# A helical minibinder on a PIN domain protein

The starting design, a 64-residue minibinder, lay against a PIN domain-containing protein from Actinomycetota. All structures and binding outcomes described here were computed rather than measured.

Target sequence: MLILDSGGLSRLSQRTRRAAALIAALRDENLWPPVVPTVVIAESTSGAARTDTNVNRLLKSCDVETIVPETTARRAGYLRARAGAGSAVDALLVAMAEPGGTVLTGDRADLEALAAHAQGVVVEVV

Starting binder sequence: MKLTRRERLELKLAMAREVADFLDYVHDHPEERDSGAVQAEKARLQSYQRKYDDPKLLEMVEAV

Backbone model:
Amino acid sequence: MLILDSGGLSRLSQRTRRAAALIAALRDENLWPPVVPTVVIAESTSGAARTDTNVNRLLKSCDVETIVPETTARRAGYLRARAGAGSAVDALLVAMAEPGGTVLTGDRADLEALAAHAQGVVVEVV
Amino acid sequence: MKLTRRERLELKLAMAREVADFLDYVHDHPEERDSGAVQAEKARLQSYQRKYDDPKLLEMVEAV
């Protein structure tokens, strides 16, 4: 239902009042835990444990999704071709959120372009 | 009041950002904590949080 891209994961992992307030609101709406696909982890971590500390802490409270079905991947390709924008990862997130899911991001432009061709996907900036 | 689930989420996220901005401002300007402007903003945020039944955000504002 709720999916994080790398910007959303990064921003919510920060030890700031903003991140804490946003997480509190998401918990109150029963949207916690969010889903984090492993391709987003690939974009968000470096393998250096000290620099990844905050993301790793947040990931312990997330649902890490390890499976991308071929049908989802083909849907992502369709969305990307129609939108003419966004990375392969952006398109996968929108396809995984269909129908009616929410993608949390730091930058809405590409995800909104993709979501315009998707079924009921909402993009929110955190 | 009957907001859709999407409308309620958007409102709560917007209010969370406002609460965080307020807390950051007070943290950065502790000498203004008792000022009339800060106390009025605190009351405004408290009123919104009570109306939308967000107890965790209300706790954060009340700590100011």
């Amino acid at each position: 239902m709720l999916i994080l891209d790398s910007g959303g994961l990064s921003r919510l992992s920060q030890r700031t009042r903003r991140a804490a307030a946003l997480i509190a609101a998401l918990r109150d709406e029963n949207l916690w835990p969010p889903v984090v696909p492993t391709v987003v982890i690939a974009e968000s971590t470096s393998g250096a444990a000290r620099t990844d500390t905050n993301v790793n802490r947040l990931l312990k409270s997330c649902d890490v999704e390890t499976i991308v079905p071929e049908t989802t991947a083909r849907r992502a390709g369709y969305l990307r071709a129609r939108a003419g924008a966004g990375s392969a990862v952006d398109a996968l997130l929108v396809a995984m959120a269909e129908p009616g899911g929410t993608v949390l991001t730091g930058d809405r432009a590409d995800l909104e372009a993709l979501a315009a061709h998707a079924q009921g996907v909402v993009v929110e900036v955190v | 009041m009957k907001l859709t689930r999407r409308e309620r989420l958007e409102l709560k996220l917007a209010m969370a950002r406002e609460v965080a901005d307020f807390l950051d401002y007070v943290h950065d300007h502790p000498e203004e904590r008792d000022s009339g402007a800060v106390q009025a903003e605190k009351a405004r945020l408290q009123s919104y949080q009570r109306k939308y039944d967000d107890p965790k955000l209300l706790e954060m504002v009340e700590a100011v």

The binder's first helix ran along the target's helical stretch from Arg17 to Glu29, and also reached loop residue Leu31 and the strand bearing Val122 and Glu124. Its third helix rested against target Ala21 and Ala24. Each variant was made from the running best, initially this design, and compared with it.

## 1. L13H

Binder Leu13, in the first helix, packed against target Leu22, Leu26 and Glu124. With histidine there, the variant ranked far lower. It had no reliable docked position, probably because a polar ring suited the leucine-lined patch poorly.

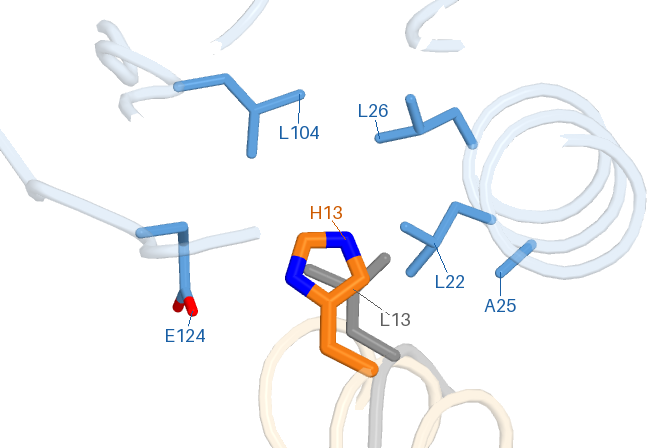
L13H near target Leu22, Leu26 and Glu124, with the old side chain gray, the new one orange and target residues blue. The close-ups each come from a single predicted structure, whose polar contacts are dashed; the text counts only contacts that most of the models share.

## 2. A20V

Two turns along, binder Ala20 lay against target Arg17 and Arg18. Valine was strongly disfavored by the calculation, and the binder's placement became uncertain. A branched side chain may have crowded this close approach, and valine also forms helices less readily than alanine.

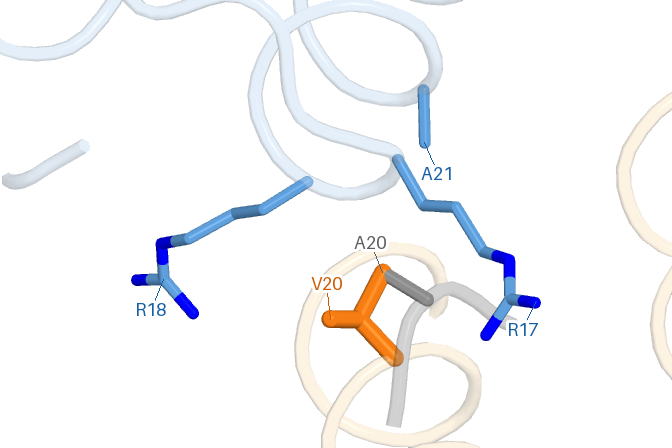
A20V with target Arg17, Arg18 and Ala21.

## 3. L13R

Arginine replaced binder Leu13, which touched target Leu22, Leu26 and Glu124. The mutation was predicted to diminish binding greatly. No convincing complex emerged, despite the nearby glutamate. Like histidine, arginine presumably brought too much polarity to a largely hydrophobic site.

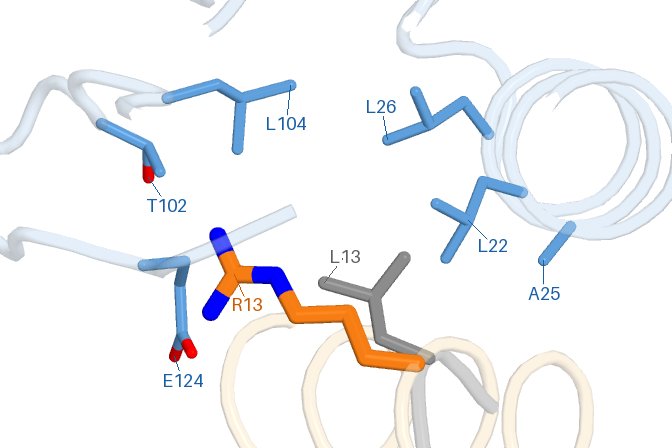
L13R, laid onto the earlier design's pose, with target Leu22, Leu26 and Glu124.

## 4. R8H

Binder Arg8, in the first helix, packed against target Glu29 and formed a salt bridge with it. The histidine variant came out about level in the prediction. Its ring hydrogen-bonded to Glu29, apparently an adequate substitute for the ion pair.

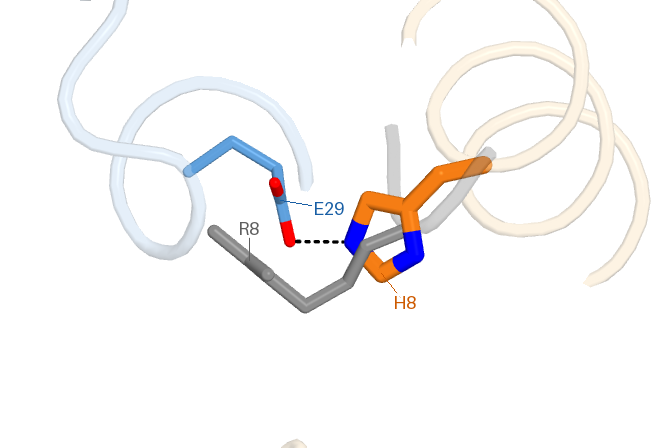
R8H beside target Glu29.

## 5. L9M

Methionine took the place of binder Leu9, a first-helix residue resting on target Leu31. This variant ranked lower, and its docking was unresolved. Both side chains are hydrophobic, so leucine's shape may have mattered.

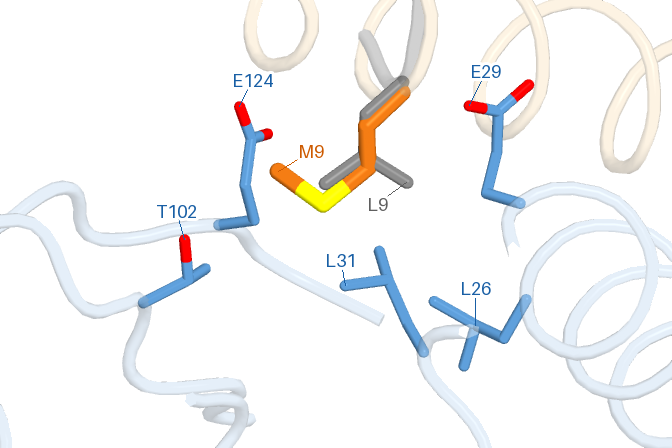
L9M with target Leu26, Glu29 and Leu31.

## 6. R6E

This mutation reversed the charge of binder Arg6, which packed on target Val122 from early in the first helix. The ranking was essentially unchanged. Glutamate kept that contact but lay near the like charge of target Glu124, while binder Leu9 gained packing on target Glu29. Charge seemed to matter little here.

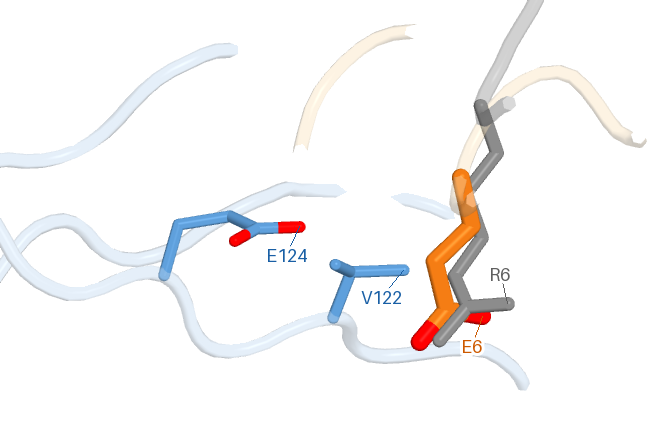
R6E with target Val122 and Glu124.

## 7. H27A

Binder His27, far along the first helix, packed against target Arg17 and hydrogen-bonded to it. Alanine was neither favored nor disfavored by the calculation. It only grazed the arginine, suggesting that the histidine's contacts were dispensable.

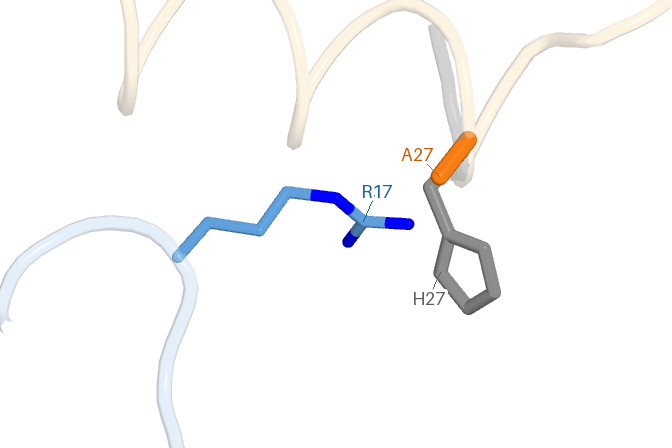
H27A beside target Arg17.

## 8. D24K

Lysine replaced binder Asp24, the first helix's salt-bridge partner for target Arg17. The variant came out far behind in the prediction and lacked a dependable binding mode. Exchanging attraction for repulsion beside the arginine was the likely cause.

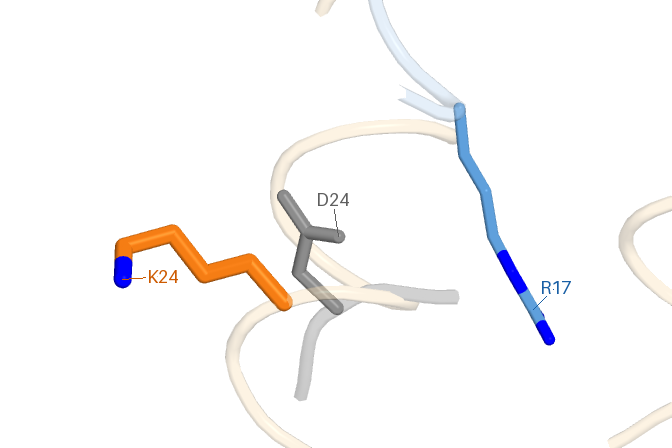
D24K beside target Arg17.

## 9. L23R

Neighboring binder Leu23 also packed against target Arg17. Mutating it to arginine was predicted to diminish binding sharply. The complex could not be modelled with confidence; as with D24K, a positive charge near the target's arginine was a plausible reason.

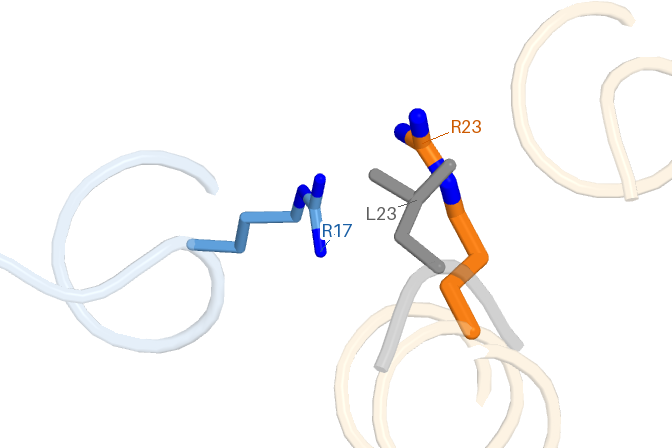
L23R beside target Arg17.

## 10. L9V

Binder Leu9, the contact for target Leu31, was shortened to valine. The calculation disfavored the change and gave no trustworthy placement. Taken with methionine, this suggested that the site needed leucine's particular reach and branching as well as its hydrophobicity.

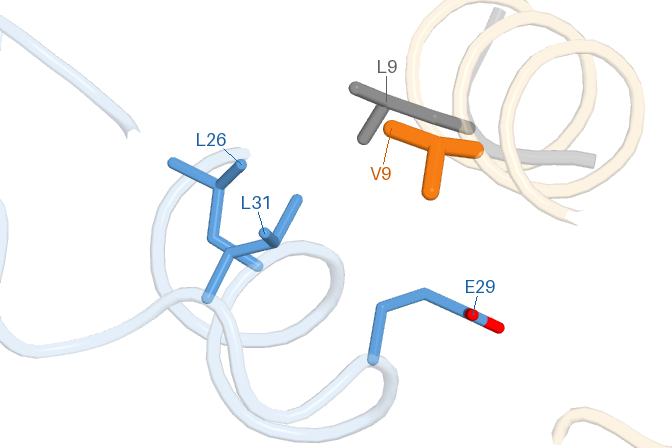
L9V with target Leu26, Glu29 and Leu31.

## 11. E10M

Binder Glu10, in the first helix, packed against target Glu124 despite their shared negative charge. With methionine substituted, the design ranked lower. The new side chain scarcely reached Glu124, so lost packing may have outweighed any relief from repulsion.

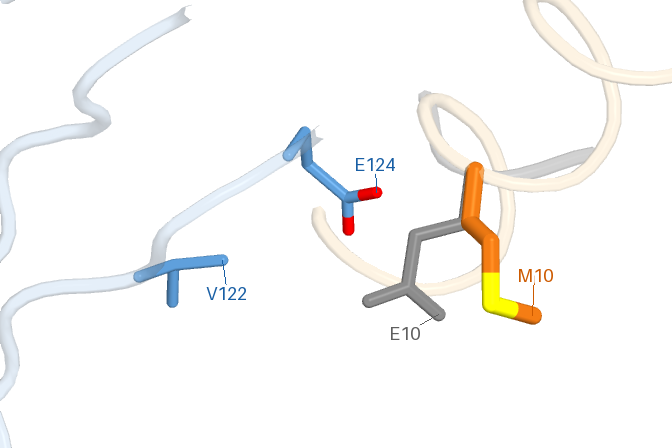
E10M with target Val122 and Glu124.

## 12. R8S

Serine replaced binder Arg8, which was paired with target Glu29. This variant came out behind in the prediction, without a well-defined docking. Serine was probably too short to engage the glutamate as arginine and histidine had.

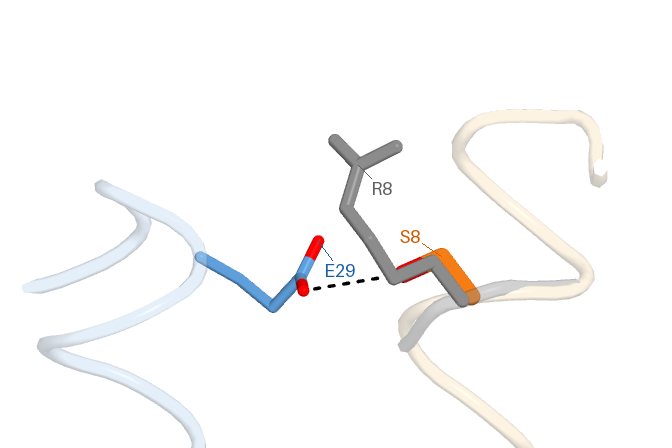
R8S beside target Glu29.

## 13. R5I

Binder Arg5, near the start of the first helix, only brushed target Glu29 and Leu31. Isoleucine was predicted to diminish binding. The binder's position became doubtful, an effect that such faint original contacts did not explain.

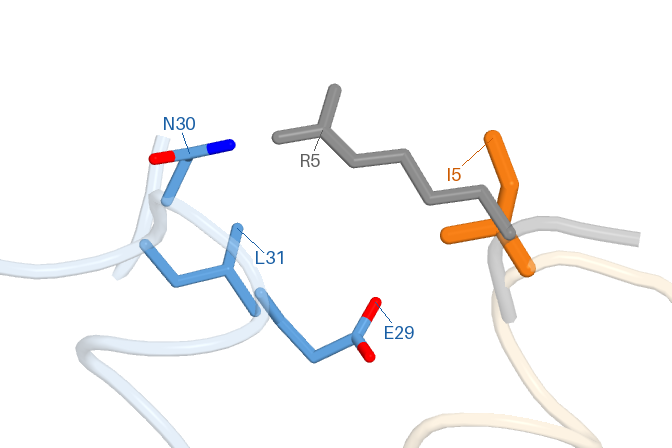
R5I with target Glu29, Asn30 and Leu31.

## 14. R6I

Isoleucine was placed at binder Arg6, against target Val122. The variant ranked about equally with the running best. It retained the packing, as glutamate had, which suggested that several kinds of side chain could supply this contact.

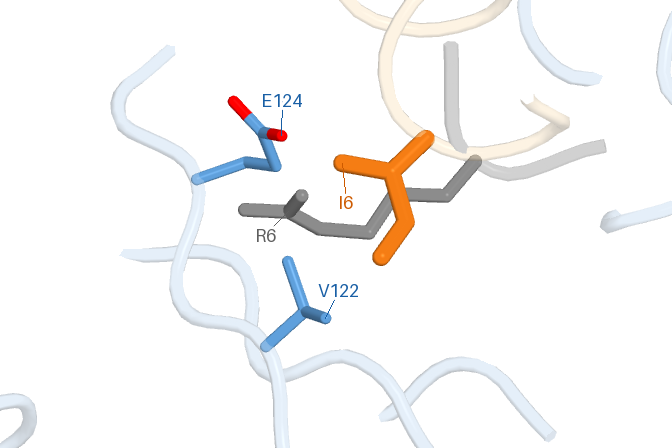
R6I with target Val122 and Glu124.

## 15. R8Q

Binder Arg8, salt-bridged to target Glu29, became glutamine. The mutation was disfavored by the calculation, and no credible arrangement was found. Glutamine can donate hydrogen bonds, so that ability alone seemed insufficient; histidine's ring may have presented its donor more suitably.

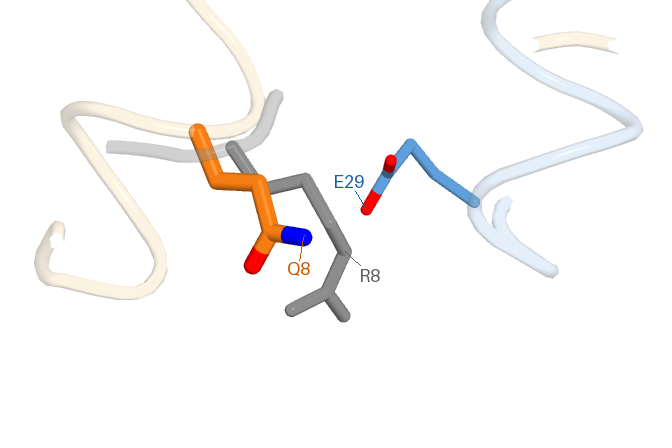
R8Q beside target Glu29.

## 16. R5V

Valine replaced binder Arg5 and its light contact with target Glu29 and Leu31. The design came out behind in the prediction. Valine made no consistent contact with the target. Both it and isoleucine removed a positive charge near Glu29 and introduced a β-branched residue into a helix, and either effect could have contributed.

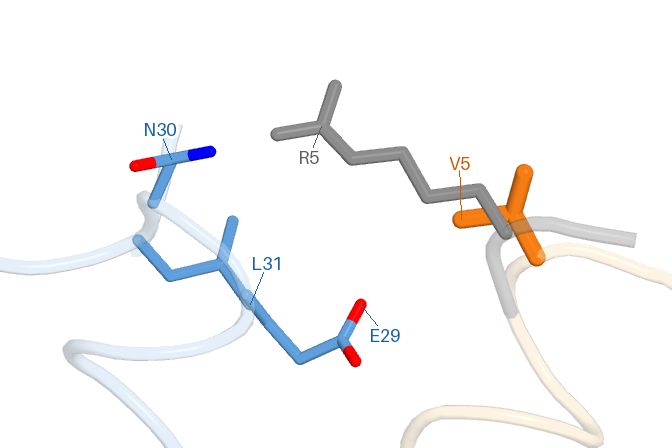
R5V with target Glu29, Asn30 and Leu31.

## 17. K56E

In the third helix, binder Lys56 packed against target Ala24. Reversing its charge was predicted to boost binding greatly, and this variant became the running best. Glu56 packed on target Ala24, Arg27 and Asp28, formed a salt bridge with Arg27 and made a backbone hydrogen bond to Asp28. Complementing the arginine probably helped seat the helix.

Elsewhere, binder Arg5 gained a hydrogen bond to the backbone of target Gly100, and binder Asp24 gained packing on target Arg17. Binder Arg6 approached the like charge of target Arg108, and binder Lys12 lost its salt bridge to target Asp28.

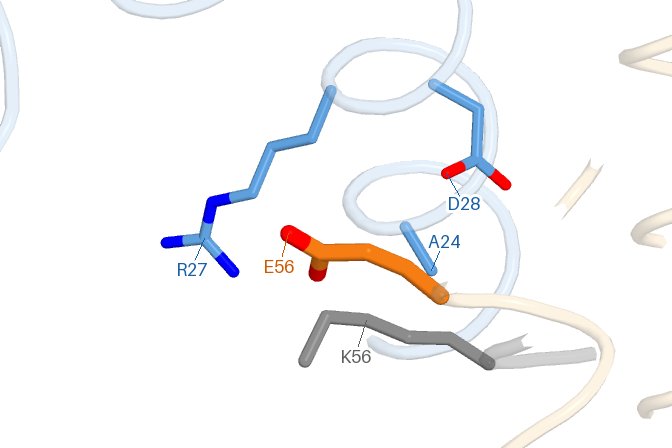
K56E with target Ala24, Arg27 and Asp28.

## 18. D54A

Binder Asp54, in the loop before the third helix, lay near the like charge of target Asp28. Mutated to alanine on the K56E background, it gave a variant that ranked higher and became the running best. Ala54 hardly touched Asp28, so the benefit probably came from removing repulsion.

Packing also shifted: binder Leu9 gained target Glu29 and binder Lys12 gained target Asp28, whereas binder Arg8 no longer packed on Glu29, nor binder Leu13 on target Leu22 and Leu26.

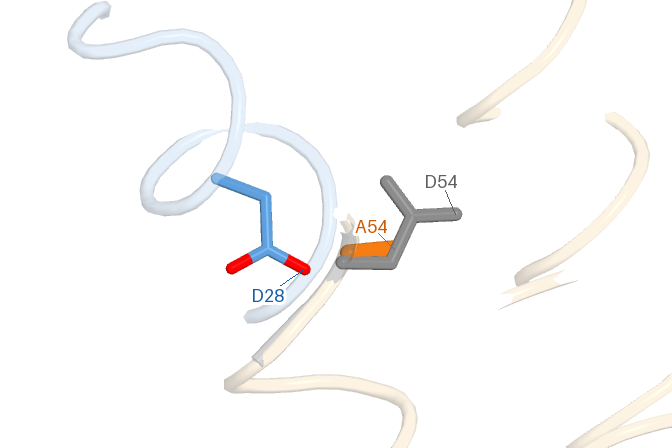
D54A beside target Asp28.

## 19. R17I

The binder's own Arg17, midway along the first helix, packed against the similarly charged target Arg18. Isoleucine left predicted binding about the same and was not carried forward. It preserved that packing, and binder Ala20 gained contact with target Arg17. Removing a like charge thus brought no evident advantage here.

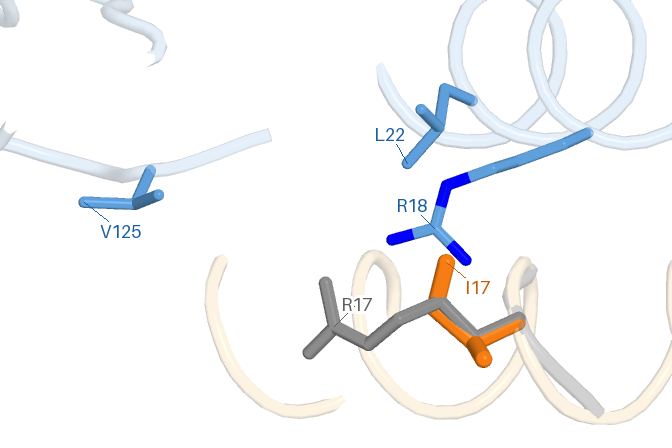
R17I with target Arg18, Leu22 and Val125.

## The resulting design

The best design overall was K56E/D54A, which ranked far higher than the start and had a confidently predicted interface.

Final binder sequence: MKLTRRERLELKLAMAREVADFLDYVHDHPEERDSGAVQAEKARLQSYQRKYDAPELLEMVEAV

In this model, binder Pro55, Glu56 and Leu57 gathered around target Asp28, with the latter two making backbone hydrogen bonds to it. Glu56 still packed against target Arg27, although their salt bridge was no longer evident.

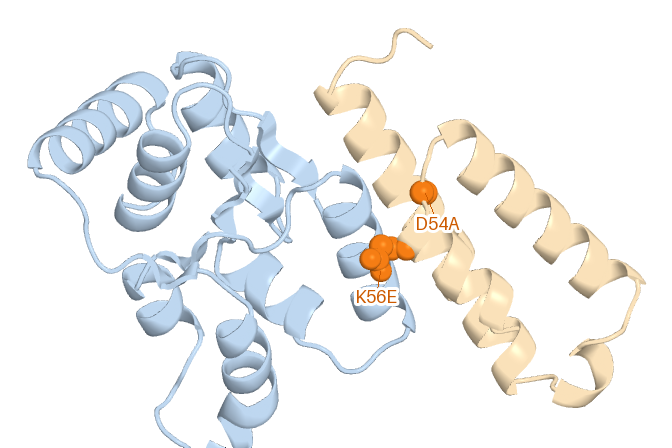
The final complex, with the target pale blue, the binder pale orange and the side chains that differ from the start as orange spheres.

## What this target wants from a binder

Along the binder's first helix, the predictions favored leucine at positions 9 and 13, near target Leu31 and Glu124, and a small alanine at 20, against target Arg18. Target Arg17 was best met by aspartate at 24 and leucine at 23, with positive replacements to be avoided at both. Near target Glu29, the predictions favored arginine or histidine at 8, and arginine over β-branched hydrophobic residues at 5. Binder positions 6, 17 and 27 tolerated the mutations tried.

The predicted gains came around target Arg27 and Asp28, from glutamate at binder position 56 and an uncharged alanine at 54. Like charges had to be judged individually: the calculation favored removing one at 54, was indifferent at 17, and preferred glutamate to methionine at 10.